The target was a bacterial ESAT-6-like protein: MARFVVDSEIIAAKTAEARSFMERITSEVNGMTASLQDLQGSWTGSASVNFQEVLTHWRATQAQVEQSIGEINTALSHAGVNYADTEAANAAMFIG

The starting binder was an antibody Fv: VH: QITLKESGPTLVKPTQTLTLTCTVSGFSLALYNVNWIRQPPGKALEWLGVIYVDGDTDYNAAFMSRLTITKDNSKNQVVLTMNNMDPVDTATYYCARSDKINGRNLIDYWGQGTLVTVSS VL: DIQMTQSPSSLSASVGDRVTITCKASQDISDYLAWYQQKPGKAPKLLIYDASSRFTGVPDRFSGSGYGTDFTFTISSLQPEDIATYFCQQYFTSPRTFGQGTKLEIK

The site lay on helices spanning Ala12 to Asp38 and Arg59 to Asn73, with basic and acidic side chains among small and polar ones. Numbering is sequential along each chain; binder residues are marked VH or VL, and unmarked residues belong to the target. All structures and changes in binding were computed, and none was confirmed by measurement. Each mutant was built on and compared with the baseline, the best design so far.

## Mutant 1

VH Asp56→Glu lengthened a salt-bridge partner of Arg24, and VL Thr93→Tyr enlarged a residue that grazed Asn30, Gly31 and Ala34. If tested, the pair was expected to come out about level with the baseline, which stayed unchanged. The tyrosine packed against all three residues, but the glutamate lost the bridge, so gain and loss may have cancelled.

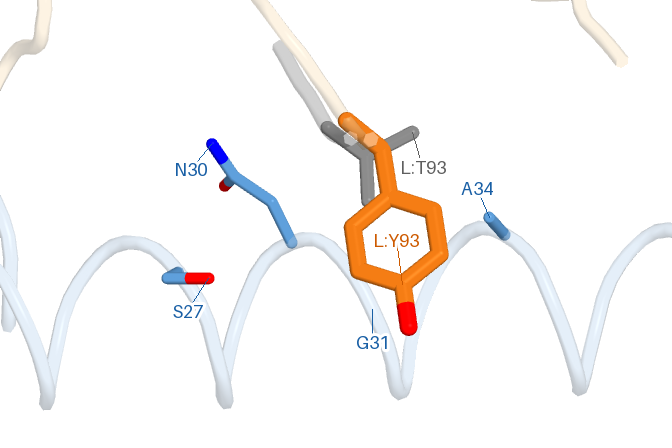
VL Thr93→Tyr near Asn30, Gly31 and Ala34, with the old side chain gray, the new one orange and target residues blue. Throughout, dashed lines are the polar contacts of just the one model drawn; some don't hold up in repeat predictions, and the text doesn't count them.

## Mutant 2

VH Asn33→His, VH Asn102→Arg and VH Arg104→Lys altered, respectively, a hydrogen bond to Glu23, faint contacts around Ile69 and a salt bridge with Glu66. Predicted affinity diminished. The binder could not be placed reliably, so contacts offered no explanation.

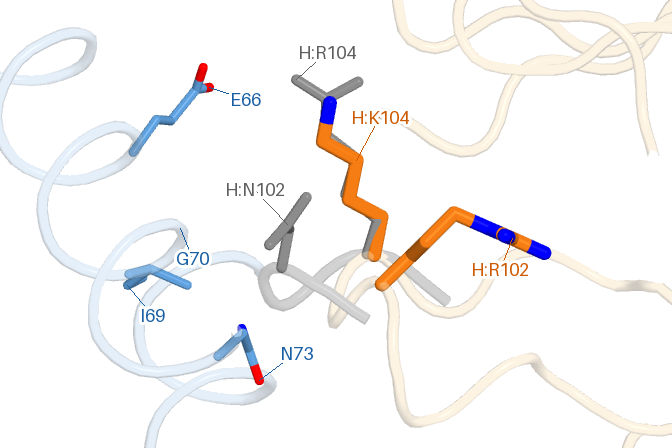
VH Asn102→Arg and VH Arg104→Lys, overlaid on the baseline pose near Glu66, Ile69 and Asn73.

## Mutant 3

VH Asp56→Tyr replaced a salt-bridge partner of Arg24. VL Phe92→Tyr added a hydroxyl to a residue that lay against Asn30 and Thr33 and bonded to Asn30 through its backbone. With both acquired, the complex was predicted to be more stable, and this became the baseline.

VH Tyr56 rested against Arg24, VL Tyr92 gained a hydrogen bond to Gln62, and neighbouring VL Thr93 bonded to the Gly31 backbone. The added bonds plausibly helped, though neither mutation was tried alone.

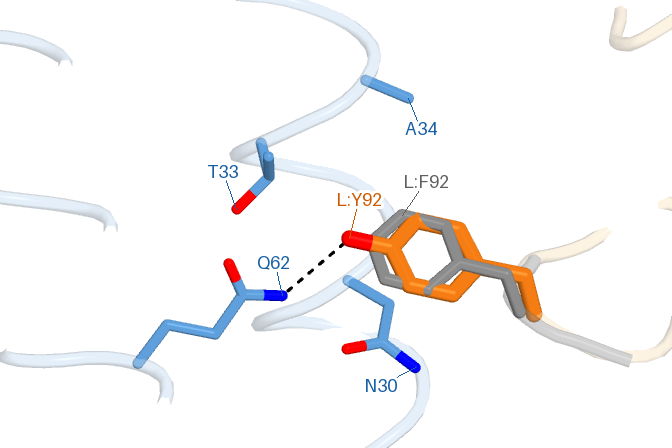
VL Phe92→Tyr with Asn30, Thr33 and Gln62.

## Mutant 4

VH Lys100→Arg changed a residue that brushed Glu23, VH Asn105→Ser one without a lasting contact, and VL Gln27→Asn one that touched Ala34 and hydrogen-bonded to Asp38. Modelled target binding was enhanced, and all three were carried forward.

Glu23 gained a salt bridge from the arginine and a hydrogen bond from the serine, while VL Asn27 preserved its predecessor's contacts. Better pairing of this carboxylate may have outweighed placing the arginine near positively charged Arg19.

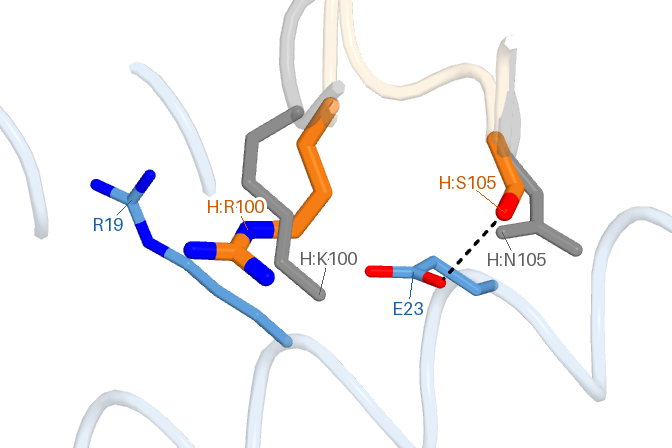
VH Lys100→Arg and VH Asn105→Ser with Arg19 and Glu23.

## Mutant 5

VH Val53→Asn made a contact with Ala16 polar, and VL Thr93→Gln lengthened a residue bonded to the backbones of Ser27 and Gly31. In sum, the prediction was a setback. The asparagine bonded to the Ala16 backbone, but the glutamine lost both threonine bonds, and VL Ser94 lost its bond to Ser27. Compact threonine probably fitted this closely approached helix better.

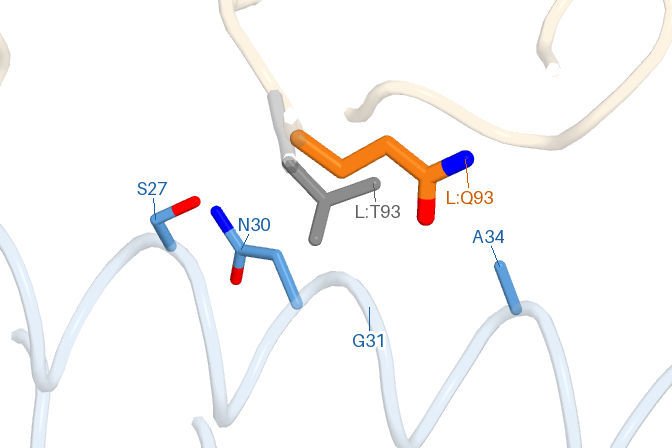
VL Thr93→Gln with Ser27, Asn30 and Gly31.

## Mutant 6

VH Asp54→Lys reversed a charge that sat near Glu17, bridged to Arg24 and hydrogen-bonded to Ser20. VL Ser94→Leu enlarged a residue whose backbone bonded to Ser27. In a test, this mutant was expected to fall behind the baseline.

The lysine kept only the packing against Glu17, and the leucine merely skimmed Ser27. Removing the repulsion with Glu17 apparently did not repay the lost bonds, even with VH Asp58 now bridging to Arg24.

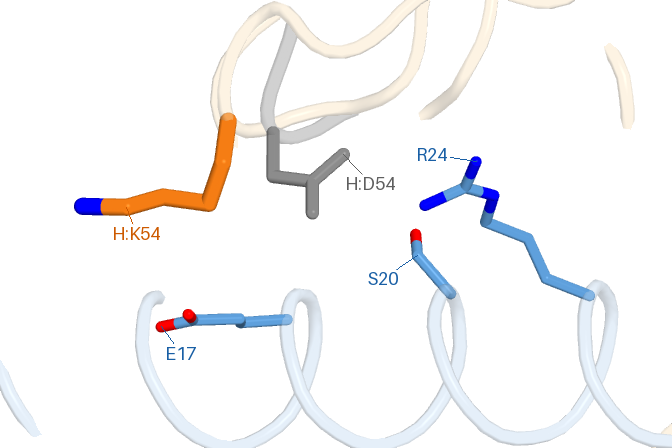
VH Asp54→Lys with Glu17, Ser20 and Arg24.

## Mutant 7

VH Ser105→Arg replaced a hydrogen-bond partner of Glu23, VL Tyr92→His one of Asn30 and Gln62, and VL Ser94→His one of Ser27. Computed affinity fell far below the baseline. No trustworthy structure emerged, so crowding at the two former serines remained only a guess.

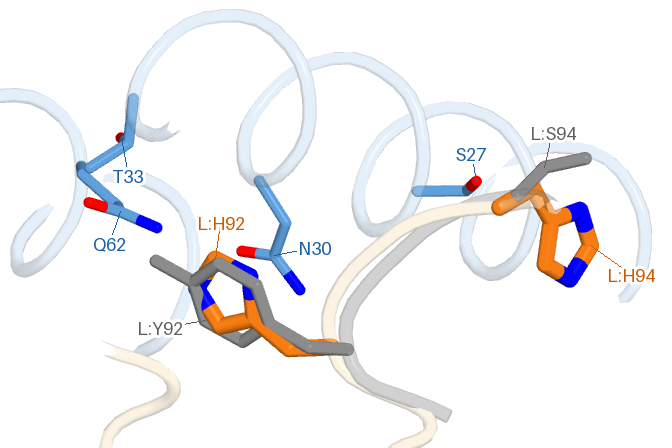
VL Tyr92→His and VL Ser94→His with Ser27, Asn30 and Gln62.

## Mutant 8

VH Tyr52→Trp enlarged a ring lying over Ser20, Glu23 and Arg24, and VH Asp54→Leu removed the acid pairing with Arg24. VL Asp28→Ser changed a faint contact with Gln37 and Arg59, while VL Tyr92→Asn shortened the partner of Gln62. Given all four, the complex was predicted to be far less stable. Its geometry was too uncertain to assign a cause.

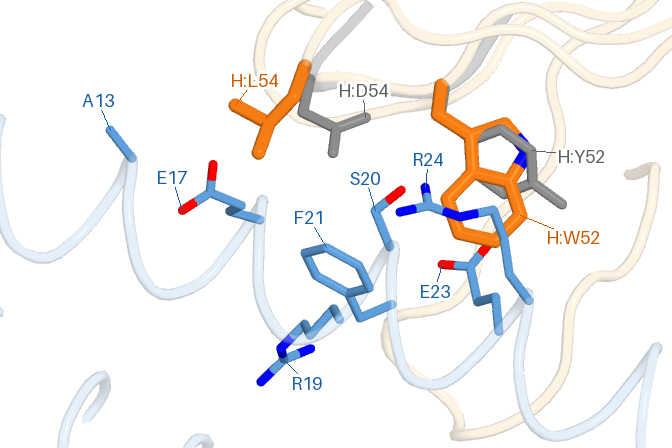
VH Asp54→Leu and VH Tyr52→Trp, overlaid on the baseline pose near Glu17, Ser20, Glu23 and Arg24.

## Mutant 9

VH Tyr52→Trp and VL Asp28→Ser recurred, now with VH Ser105→Tyr and VL Asn27→His, which replaced hydrogen-bond partners of Glu23 and Asp38, respectively. Modelled target binding was greatly diminished.

The tryptophan kept the old packing, and the histidine still bonded to Asp38. However, Glu23 lost its bonds to VH Asn33, VH Arg100 and the former serine, while VH Tyr105 packed against it. Covering a carboxylate while removing its polar partners is generally costly and may explain the drop.

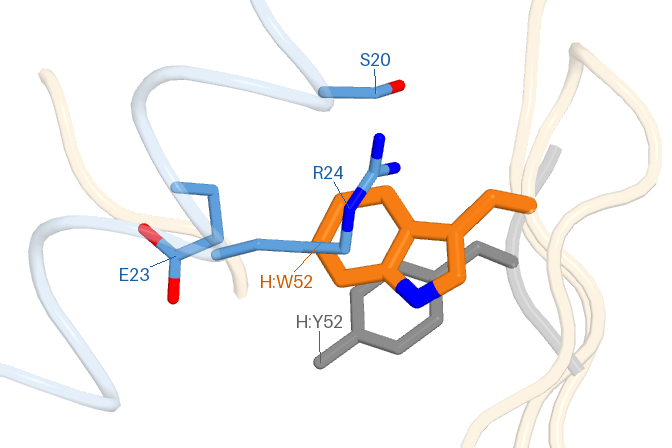
VH Tyr52→Trp with Ser20, Glu23 and Arg24.

## Mutant 10

VH Tyr52→Trp, VH Val53→Ile and VH Asp54→Ile rebuilt a stretch of CDR-H2 that contacted the helix from Ala16 to Arg24. The computed result amounted to a large setback. No dependable pose was found, but isoleucine could not have supplied the aspartate's bonds, and the more hydrophobic loop probably suited this charged patch poorly.

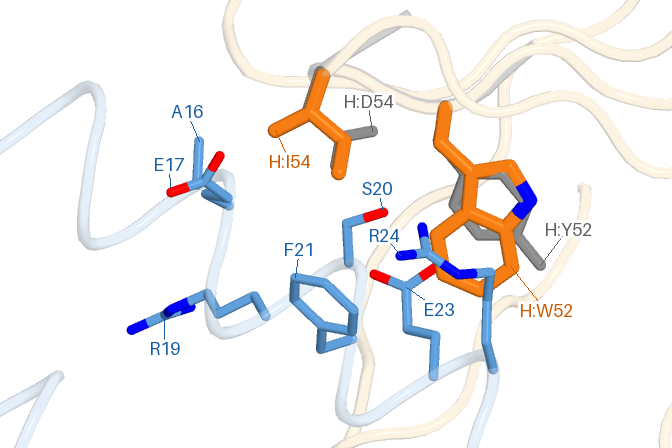
VH Asp54→Ile and VH Tyr52→Trp, overlaid on the baseline pose near Glu17, Ser20 and Arg24.

## Mutant 11

VL Asn27→Gln and VL Ser94→Met changed hydrogen-bond partners of Asp38 and Ser27, while VL Ser30→Ile and VL Ser52→Thr changed residues with no persistent contact. If tested, the mutant was expected to trail the baseline.

The binder shifted, losing both hydrogen bonds as well as those from VL Thr93 to the target backbone. The isoleucine's glancing contact with Arg59 and Gln62 apparently offered little in return.

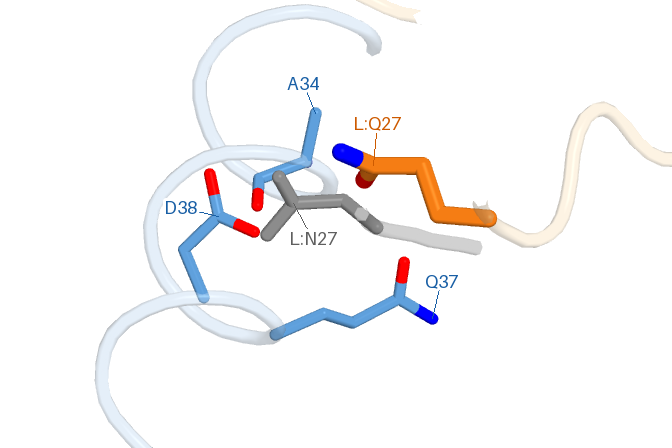
VL Asn27→Gln with Ala34, Gln37 and Asp38.

## Mutant 12

VL Tyr32→Thr, VL Tyr92→Glu and VL Thr93→Ser altered three residues that surrounded Asn30 and together also reached Thr26, Ser27, Gly31 and Gln62. Predicted affinity dropped sharply. The new contacts could not be established, though removing two rings at once may have hollowed out the VL surface.

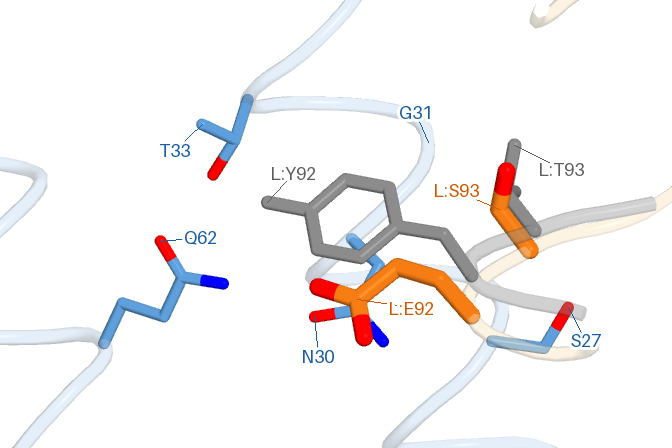
VL Tyr92→Glu and VL Thr93→Ser with Ser27, Asn30, Gly31 and Gln62.

## Mutant 13

VH Ala30→Thr changed a residue that grazed Ala16, and VH Gly103→Thr one that grazed Glu23 and Asn73. VH Ser98→Phe and VL Ser30→Asp replaced serines without lasting contacts. With these four, the complex was predicted to be more stable, and it became the baseline.

VH Thr103 packed against Arg19 and Met22, VL Asp30 bridged to Arg59 despite nearby Glu66, and the VH Ile101 backbone bonded to Asn73. VH Thr30 and VH Phe98 made only light contact. Recruiting underused positions seemingly outweighed losing the bridge between VH Arg100 and Glu23.

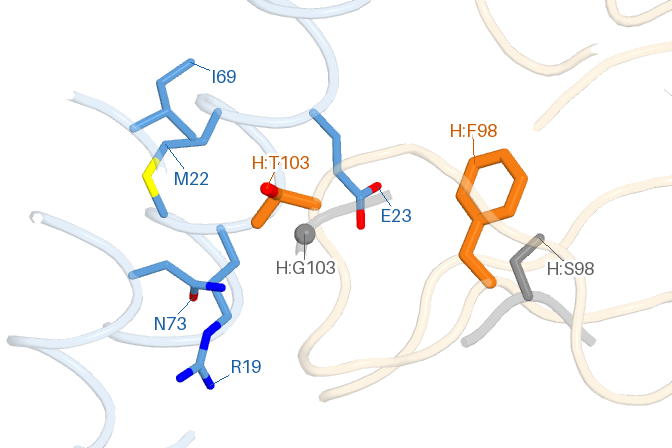
VH Gly103→Thr and VH Ser98→Phe with Arg19, Met22, Glu23 and Asn73.

## Mutant 14

VH Tyr52→Asp replaced the ring against Ser20 and Arg24, and VL Asp28→Phe replaced an acid that by now bridged to Arg59. Modelled target binding was diminished.

The aspartate formed a salt bridge with Arg24 and the phenylalanine lay against Arg59, but hydrogen bonds to Asn73 and the Ser27 backbone disappeared elsewhere. Each arginine had a reasonable partner, so the cost may have lain in the wider fit.

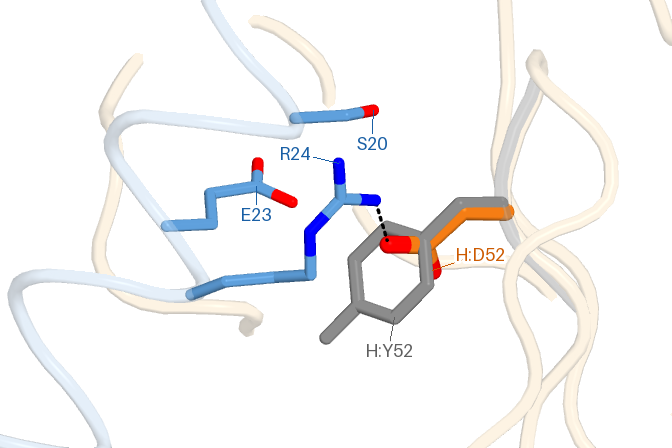
VH Tyr52→Asp with Ser20, Glu23 and Arg24.

## Mutant 15

VH Asn33→Gln lengthened a hydrogen-bond partner of Ser20 and Glu23, while VH Tyr52→Arg and VH Asp54→Asn replaced a ring and an acid that held Arg24. Overall, a large setback was predicted. The pose was unresolved, but adding positive charge beside Arg24 while removing its counter-charge was a plausible cause.

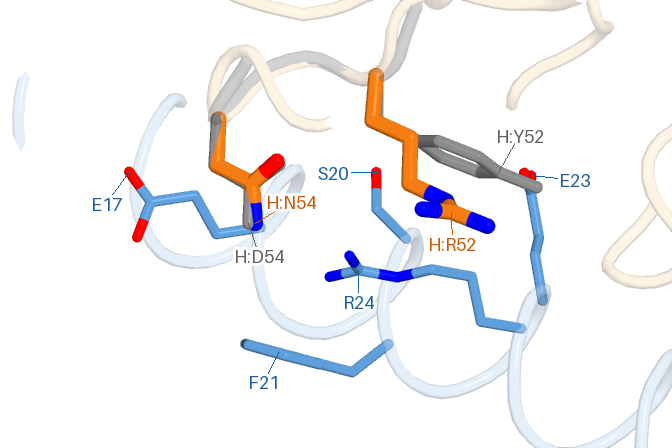
VH Tyr52→Arg and VH Asp54→Asn, overlaid on the baseline pose near Ser20, Glu23 and Arg24.

## Mutant 16

VH Tyr52→Ile removed the ring at Ser20 and Arg24, and VH Thr103→Ala trimmed the contact with Arg19 and Met22. VL Asn27→Val and VL Ser94→Asn changed the partners of Asp38 and Ser27. If tested, this mutant was expected to finish behind the baseline.

The valine traded a hydrogen bond for packing against Ala34 and Gln37, and the asparagine kept the backbone bond to Ser27. Both smaller VH residues lost their packing and VH Asp54 lost its salt bridge, suggesting a looser VH fit.

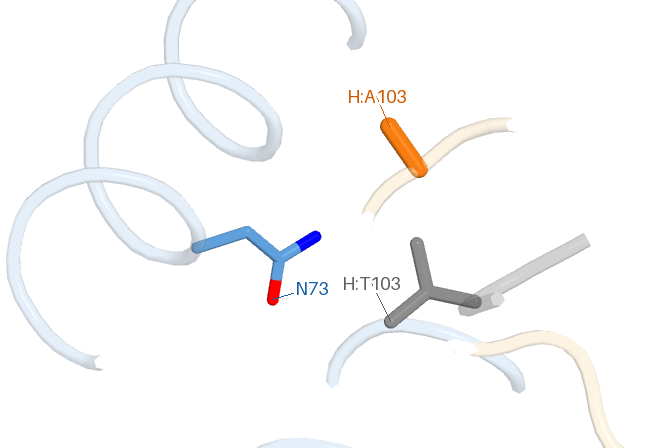
VH Thr103→Ala near Asn73, with the baseline binder overlaid on the new pose.

## The resulting design

Mutant 13 was the best design, with a confidently modelled interface and predicted binding far better than at the start. It combined the mutations of mutants 3, 4 and 13: VH: QITLKESGPTLVKPTQTLTLTCTVSGFSLTLYNVNWIRQPPGKALEWLGVIYVDGYTDYNAAFMSRLTITKDNSKNQVVLTMNNMDPVDTATYYCARFDRINTRSLIDYWGQGTLVTVSS VL: DIQMTQSPSSLSASVGDRVTITCKASNDIDDYLAWYQQKPGKAPKLLIYDASSRFTGVPDRFSGSGYGTDFTFTISSLQPEDIATYFCQQYYTSPRTFGQGTKLEIK

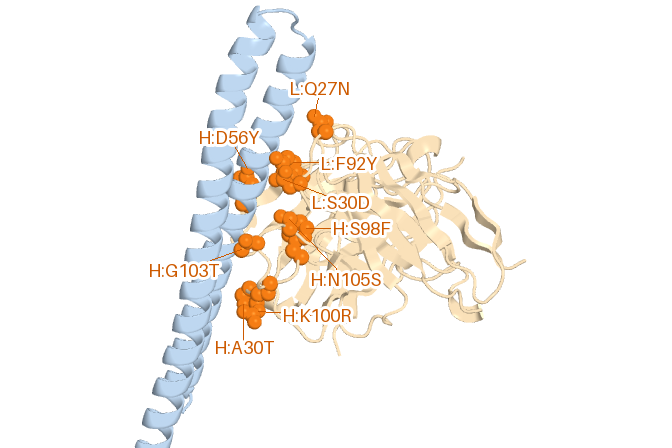
The whole complex, with the target pale blue, the binder pale orange and side chains that differ from the start as orange spheres.

Because mutations always came in groups, preferences at single positions remained inferences. On VH, the predictions favored surrounding Arg24 with two rings and an acid: VH Tyr52, VH Tyr56 and VH Asp54. They also favored small polar residues near Glu23, as in VH Asn33 and VH Ser105, a modest side chain such as VH Thr103 against Arg19 and Met22, and the positive charge of VH Arg104 opposite Glu66.

On VL, they favored the acids VL Asp28 and VL Asp30 facing Arg59, and the hydroxyl-bearing rings of VL Tyr32 and VL Tyr92, which both packed and hydrogen-bonded. Short polar residues suited the rest, with VL Asn27 at Asp38, VL Thr93 along the Ser27 and Gly31 backbone, and VL Ser94 at Ser27.

The predictions argued against crowding Glu23 or shrinking the two VL tyrosines, and against replacing VH Tyr52, VH Asp54 or VL Ser94, since every mutant that did so fell behind.